User: The target is an Alba-like domain-containing DNA/RNA-binding protein from TACK group archaea: MVLIMKSVPIVYVGKKGMSFYLNVCLKLLEKGSHEIILEALGSNICKAVDVYNYLKYLFGHDTLDIEKVEIDMVEGETVRGLPKKVSRLRIHIIDRAKQAI

The starting antibody Fv is: VH: QVQLVQSGAEVKKPGASVKVSCKASGYDFTLSILHWVRQAPGQGLEWMGNIVPVGARTNYAEKFKNRVTMTRDTSISTAYMELSRLRSDDTAVYYCAREVYGRYLAYWGQGTLVTVSS VL: DIVMTQSPLSLPVTPGEPASISCRSSQNLLNSNGDSPVEWYLQKPGQSPQLLIYKASNRDSGVPDRFSGSGSGTDFTLKISRVEAEDVGVYYCFQTFKRRPTFGQGTKVEIK

Predicted complex (target, then binder):
């Protein structure tokens, strides 16, 4: 018998306000996700960190934690289509309470 | 400047419901937790519950959980507390208060007197 | 729920003298980061409550240095080094350790 594992949801943090991303994360955690990934590029990286910090504060548990952080560069384009390197951050958030048995 | 402005005093009969509003300004309404606290005449402070405006998550004190509903409208930065099946011992001043991380109830509304009488 | 028990419940004072208020919790109060999740509030006559002390010992902005808080675990104390007439009112301790915070009963401080 083959077990099919669900993929970890990725929340792409972009131009929308903080409350949008917080609401998405809260809904994923309430639906039973025990891990989520926040991904952000360039100027949105600070917002991704803020989303994690506020999620931990507003969620009301000490059970949210960072499993790992990935930092790299990816290729993007300027408005004129020229190559541009952009910093990328991925925050792997885990809810240890949902993994307890 | 942070302000919490509550709706005016109300007089209700036993068995009715009351809905108190709390309009917030001077901060991002969605990024704070808002609490409701009441005080009967001559009595101490009594925590009733809170709401996290993102996702409308609520935590109620056990005493009130079957009679209280806390809601919010983020478009007008306003929170509401509704208490049903009122009785005379629900006569109190009802406060909203904003939680600030590390300093829980740092900002308080002016209070709303609810009088329950025949 | 965590019960917060204040002592005394009534505290008549003479201006210029010290005052001390005790608050005892039914459970050990210590956050995982080492903070003591206890606050003190003053409600002056006819006013909304105001925060004095947070994390057991930190004065809020604008609170005079005659107010100090101490304690950890289950025993917490608010001290006023020299009571002034403006300090009259009801003092409440407040715990924030669990998702359901609770107040103490209050201590009425009044001039003799």

Where does it sit?

Expert: Every structure and binding effect here is computed, and none is measured. H: and L: mark the antibody's heavy and light chains, each numbered sequentially; unprefixed residues are the target's. The heavy chain covers helical residues including Met18, Ser19, Glu30, Tyr54, Tyr57 and Leu58, while the light chain reaches a loop at His61 and Asp62. This design is our baseline.

User: With H:L31W and L:S32R, does the binder hold on any differently?

Expert: Yes, it is predicted to lose hold badly, with no reliable pose. In the baseline, H:Leu31 in CDR-H1 rests against Met18 and Tyr54, and L:Ser32 in CDR-L1 hydrogen-bonds to Asp62. Both replacements are bulkier, so crowding at either is possible.

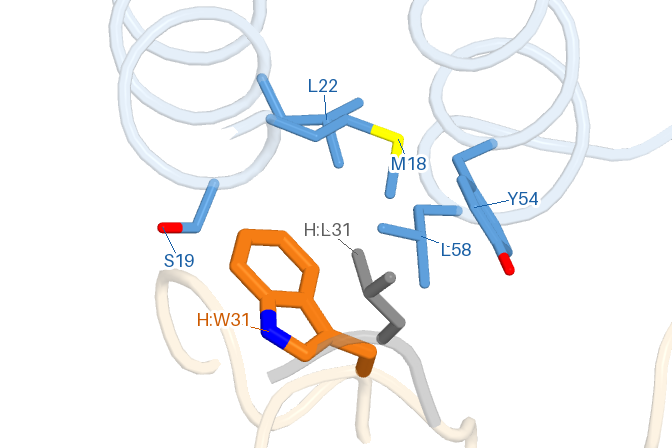
H:L31W near Met18 and Tyr54, with old side chains gray, new ones orange and target residues blue. In every panel, a dashed line is a polar contact in that particular model; only those that persist from model to model count as bonds in the text.

User: Imagine H:G55Y, H:Y104P and L:S32R together. How would affinity compare?

Expert: Predicted affinity is higher, and this becomes the baseline. In CDR-H2, H:Gly55 only grazed Asn23, whereas tyrosine lies against Leu26 and Glu30, hydrogen-bonding to the latter. L:Arg32 forms salt bridges with Asp62 and Asp65, which plausibly offset its closeness to positive Arg96. H:104 makes no lasting contact either way. Credit is shared, but the tolerated arginine points to tryptophan as the earlier problem.

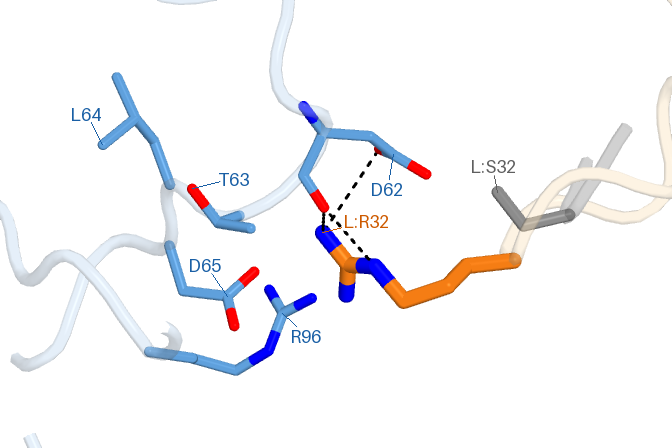
L:S32R beside Asp62, Asp65 and Arg96.

User: Is the H:Y101W, L:R99D variant stronger or weaker?

Expert: Neither; it is predicted to bind equivalently, so the baseline stays. In CDR-H3, tryptophan keeps the packing on Tyr54 and Tyr57 and leans on Asn53 instead of hydrogen-bonding to its backbone. In CDR-L3, aspartate gives up arginine's contact with Gly60. Neither lost interaction looks essential.

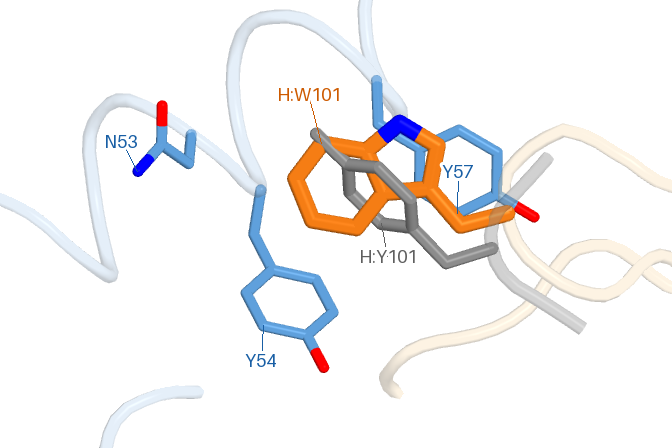
H:Y101W with Asn53, Tyr54 and Tyr57.

User: Do H:R57M and L:R99K alter the grip?

Expert: Yes, the modelled grip weakens, and the antibody docks differently. H:Arg57 had a salt bridge to Glu30 and a hydrogen bond to His61. Methionine can make neither and ends up near Val74, Lys84 and Val86, while L:Lys99 leaves Gly60 and brushes Glu75. The charge pair may help fix the pose.

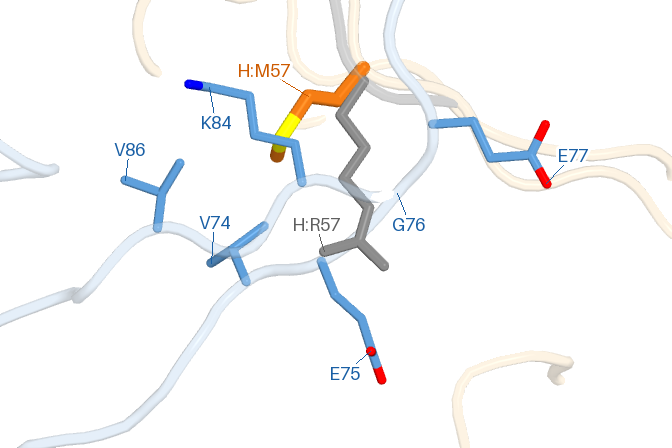
H:R57M near Val74, Lys84 and Val86, with the old binder laid onto the new pose.

User: What happens to affinity with H:E99M and L:R32Y?

Expert: It is predicted to fall sharply, and no dependable pose emerges. The variant removes both the H:Glu99 carboxylate, which hydrogen-bonds to Tyr57 from CDR-H3, and the charge pairing L:Arg32 with Asp62 and Asp65. Either loss could be responsible.

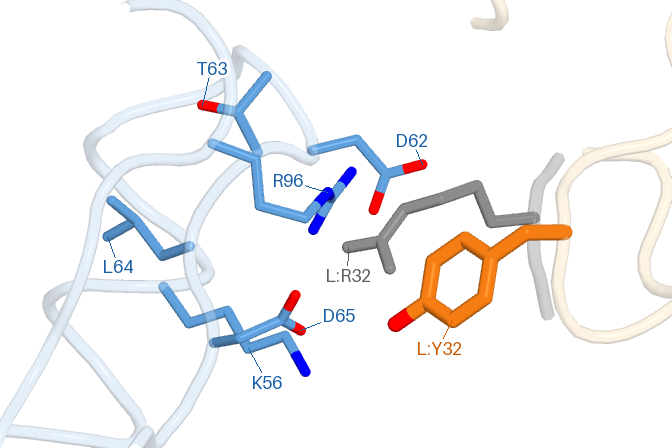
L:R32Y near Asp62, Asp65 and Arg96, with the variant laid onto the baseline pose.

User: Stronger or weaker with H:Y55A and H:E99T?

Expert: Weaker, by prediction. Alanine still touches Leu26 but loses tyrosine's contacts with Glu30, and H:Arg57 also leaves Glu30 for Phe59. H:Thr99 stays against Tyr57, now with a backbone hydrogen bond. Releasing Glu30 is a plausible cost, though threonine may contribute.

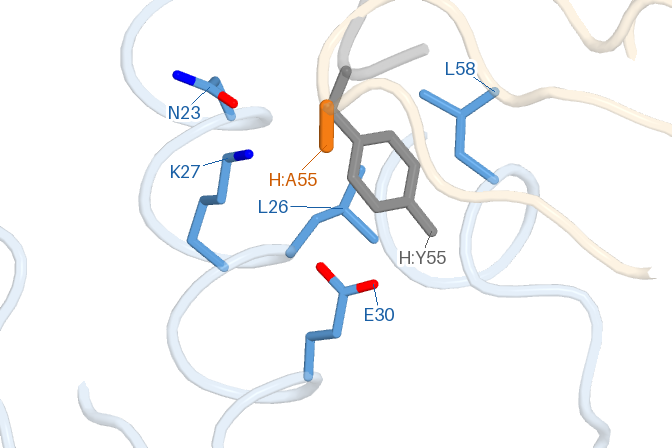
H:Y55A near Leu26 and Glu30.

User: If we swap in H:L31P, H:S32W and H:V54I, does the hold change?

Expert: Yes, the computed hold is far poorer, without a credible pose. Proline replaces the leucine against Met18 and Tyr54 and may distort CDR-H1. Tryptophan adds bulk where serine skimmed Tyr57, and isoleucine enlarges a valine lying against Ser19. The three effects cannot be separated.

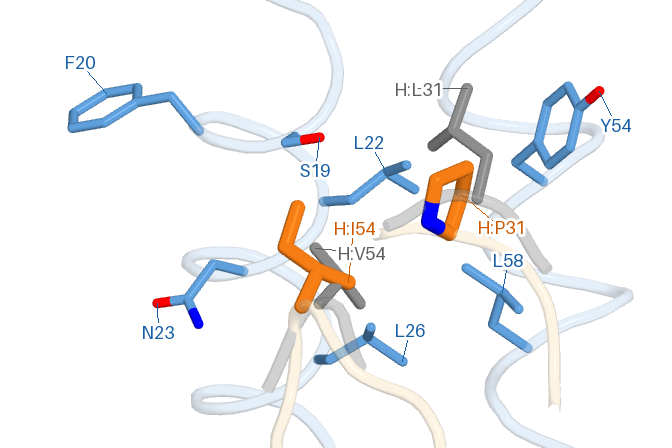
H:L31P and H:V54I near Ser19, Asn23 and Tyr54, with the variant laid onto the baseline pose.

User: Picture a version differing only by H:R57K and L:N33D. How does it compare?

Expert: Its predicted affinity is higher, making it the new baseline. Lysine keeps the Glu30 salt bridge but drops the His61 hydrogen bond, and L:33 has no stable target contact before or after. Hydrogen bonds from H:Thr30 to Ser19 and H:Tyr55 to Glu30 also vanish, so the contacts don't explain the gain.

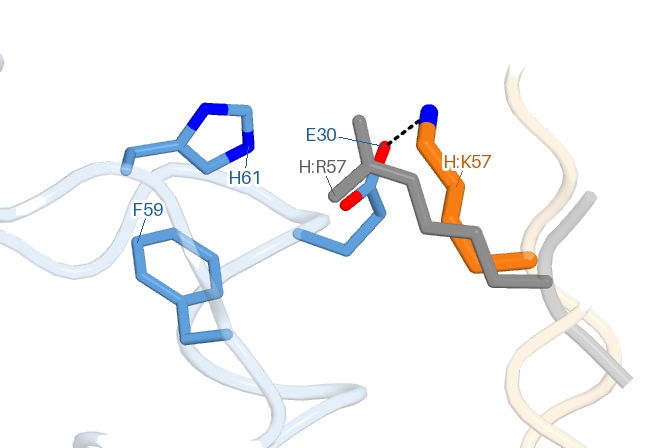
H:R57K with Glu30, Phe59 and His61.

User: Which describes H:T30S, H:E99N and H:Y101F together, stronger or weaker?

Expert: A weaker binder, in the model. Lacking threonine's methyl, H:Ser30 hardly reaches Ser19. H:Asn99 keeps the Tyr57 contacts but has no charge, and H:Phe101 holds Tyr57 while trading Tyr54 for Asn53. L:Arg32 also loses its Asp62 salt bridge. Small losses may add up, despite new hydrogen bonds to Tyr57 and Glu30.

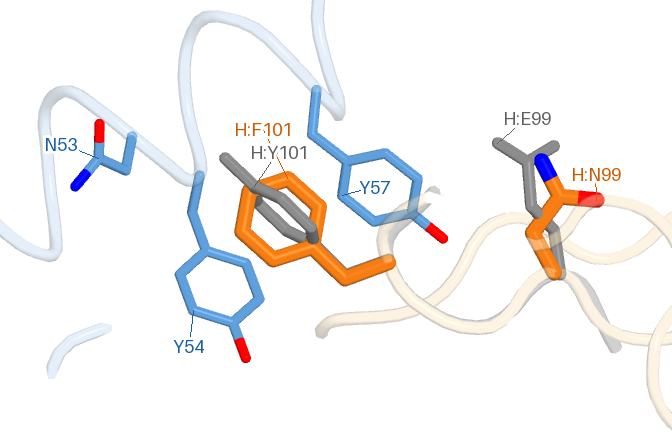
H:Y101F and H:E99N with Asn53, Tyr54 and Tyr57.

User: Does it hold differently with H:T30V, H:I33K and H:Y101W?

Expert: Yes, it is expected to hold far less well. H:Val30 scarcely meets Ser19, and H:Lys33 keeps isoleucine's contact with Leu58 but loses Tyr57. H:Trp101 packs as it did when tolerated earlier. That casts suspicion on the other two, especially a charge placed against hydrophobic Leu58.

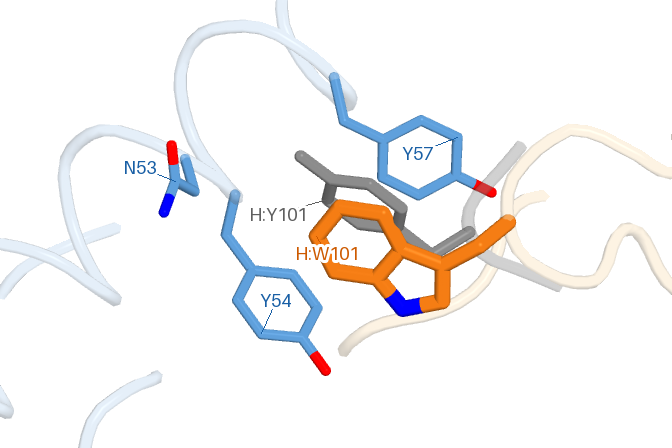
H:Y101W alongside Asn53, Tyr54 and Tyr57.

User: How would affinity compare with L:S36N and L:V38L?

Expert: Predicted affinity is roughly unchanged, and the baseline stands. Neither CDR-L1 position engages the target, before or after. L:Arg32 loses its Asp62 salt bridge here too, suggesting that this bridge alone matters little.

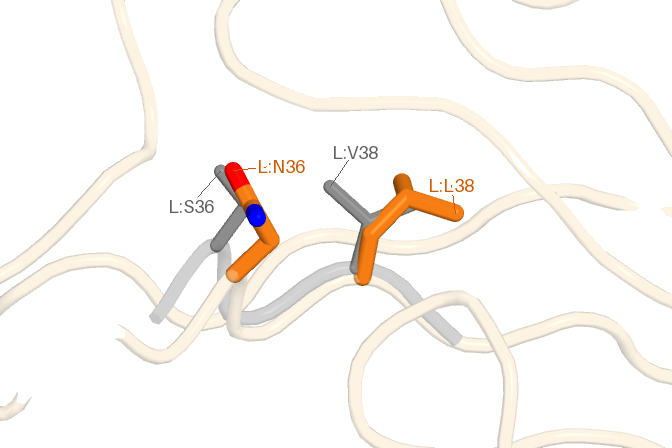
L:S36N and L:V38L, with no target residue close enough to draw.

User: Is a variant with H:T30E, H:Y55G and L:P37A stronger or weaker?

Expert: Much weaker, as modelled. H:Glu30 still contacts Ser19 and adds a hydrogen bond, while L:37 remains out of contact. Glycine gives up tyrosine's packing on Leu26, H:Val54 loses its backbone bond to Asn23, and L:Arg32 shifts near positive Lys56. Together with the alanine variant, this suggests the H:55 ring matters.

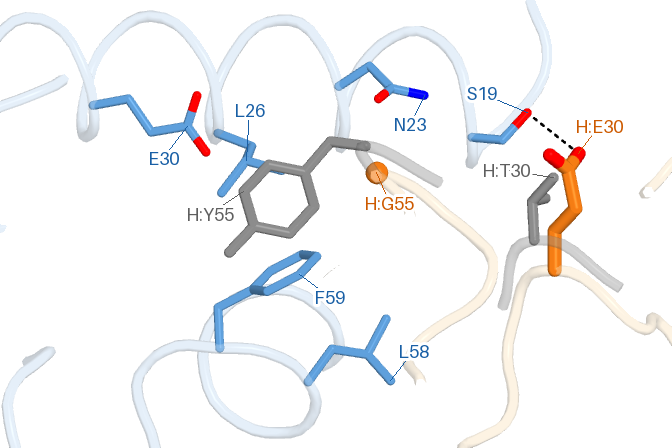
H:Y55G and H:T30E near Ser19, Asn23, Leu26 and Glu30.

User: Do H:L31Y and H:E99V affect the hold?

Expert: Yes, it is predicted to weaken greatly, with no trustworthy pose. Tyrosine puts a ring where leucine fits against Met18 and Tyr54, and valine removes the acid beside Tyr57. Both echo earlier setbacks, so either could be the cause.

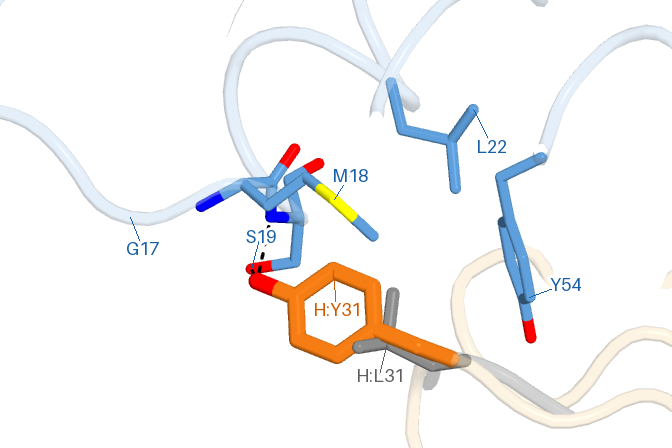
H:L31Y near Met18, Ser19 and Tyr54.

User: Imagine H:E99D with H:G102V. What becomes of affinity?

Expert: Computed affinity rises, and the baseline takes on both changes. Aspartate keeps the charge on a shorter side chain and hydrogen-bonds to Tyr57, where glutamate had a backbone bond. Valine packs against Tyr57, which glycine only grazed. H:Ile33 and H:Tyr101 gain backbone hydrogen bonds to it, and H:Thr30 regains its bond to Ser19. The pair seems to enclose Tyr57 more snugly.

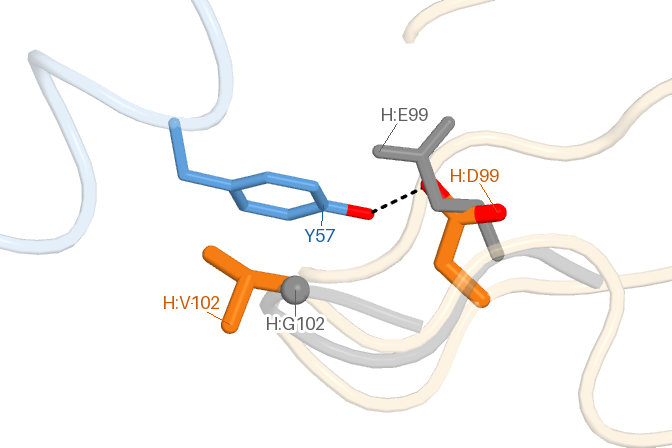
H:E99D and H:G102V around Tyr57.

User: Stronger or weaker with H:V54Q and L:R99Y?

Expert: The prediction is far weaker, with no convincing pose. H:Val54 sits against Ser19 and Asn23, where a longer, polar glutamine may not fit. Tyrosine replaces an arginine that now packs against and hydrogen-bonds to His61. Aspartate was tolerated at L:99 earlier, which tentatively implicates the glutamine.

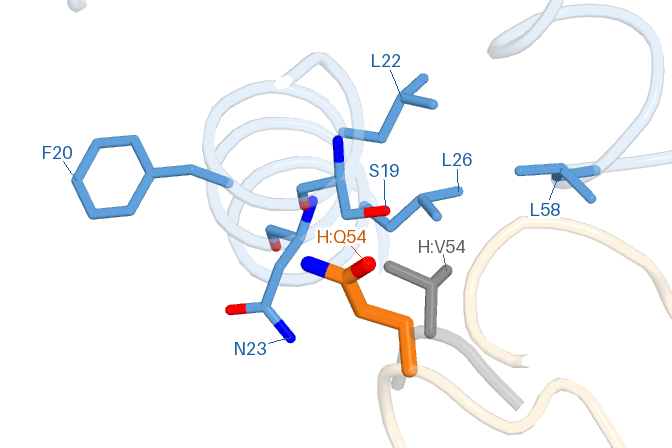
H:V54Q near Ser19 and Asn23, with the variant laid onto the baseline pose.

User: With H:L31M and H:K57E, does it hold on any differently?

Expert: Yes, its predicted hold is looser. Methionine keeps Met18 and Tyr54 and adds Ser19 and Leu22, though H:Thr30 loses its hydrogen bond. H:Glu57 turns the Glu30 salt bridge into a meeting of like charges, the likelier cause.

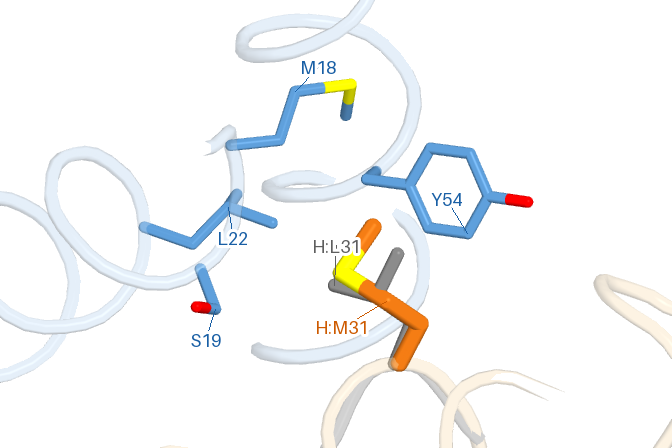
H:L31M with Met18, Ser19, Leu22 and Tyr54.

User: Which design comes out best, and what does this target want?

Expert: The best carries H:G55Y, H:R57K, H:E99D, H:G102V, H:Y104P, L:S32R and L:N33D. It has a confidently modelled interface and is predicted to bind far better than the start: VH: QVQLVQSGAEVKKPGASVKVSCKASGYDFTLSILHWVRQAPGQGLEWMGNIVPVYAKTNYAEKFKNRVTMTRDTSISTAYMELSRLRSDDTAVYYCARDVYVRPLAYWGQGTLVTVSS VL: DIVMTQSPLSLPVTPGEPASISCRSSQNLLNRDGDSPVEWYLQKPGQSPQLLIYKASNRDSGVPDRFSGSGSGTDFTLKISRVEAEDVGVYYCFQTFKRRPTFGQGTKVEIK

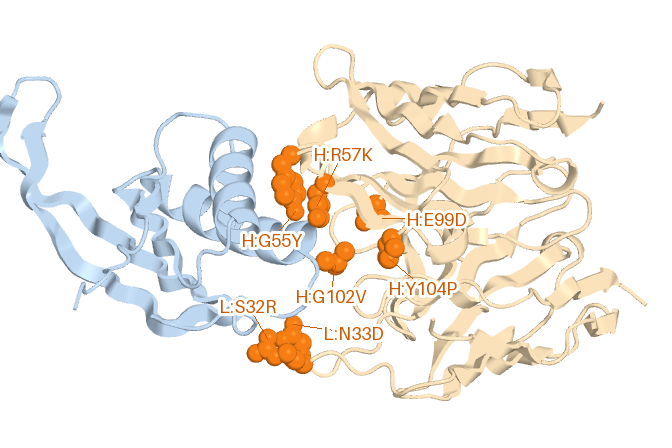
The final complex, with the target pale blue, the binder pale orange and side chains differing from the start as orange spheres.

Expert: Since changes came in groups, individual preferences are inferences. The predictions favor surrounding Tyr57 with a short acid at H:99, an aromatic at H:101 and valine at H:102, with hydrophobic H:Ile33 and H:Val52 covering Leu58. Along the other helix, they favor threonine at H:30, leucine at H:31 against Met18 and Tyr54, compact valine at H:54 and tyrosine at H:55 over Leu26. Positive side chains suit H:57, facing Glu30, and L:32, facing Asp62 and Asp65.

They disfavor aromatics or proline at H:31, lysine at H:33, enlarging H:54, shrinking H:55, and giving up the charge at H:57 or H:99.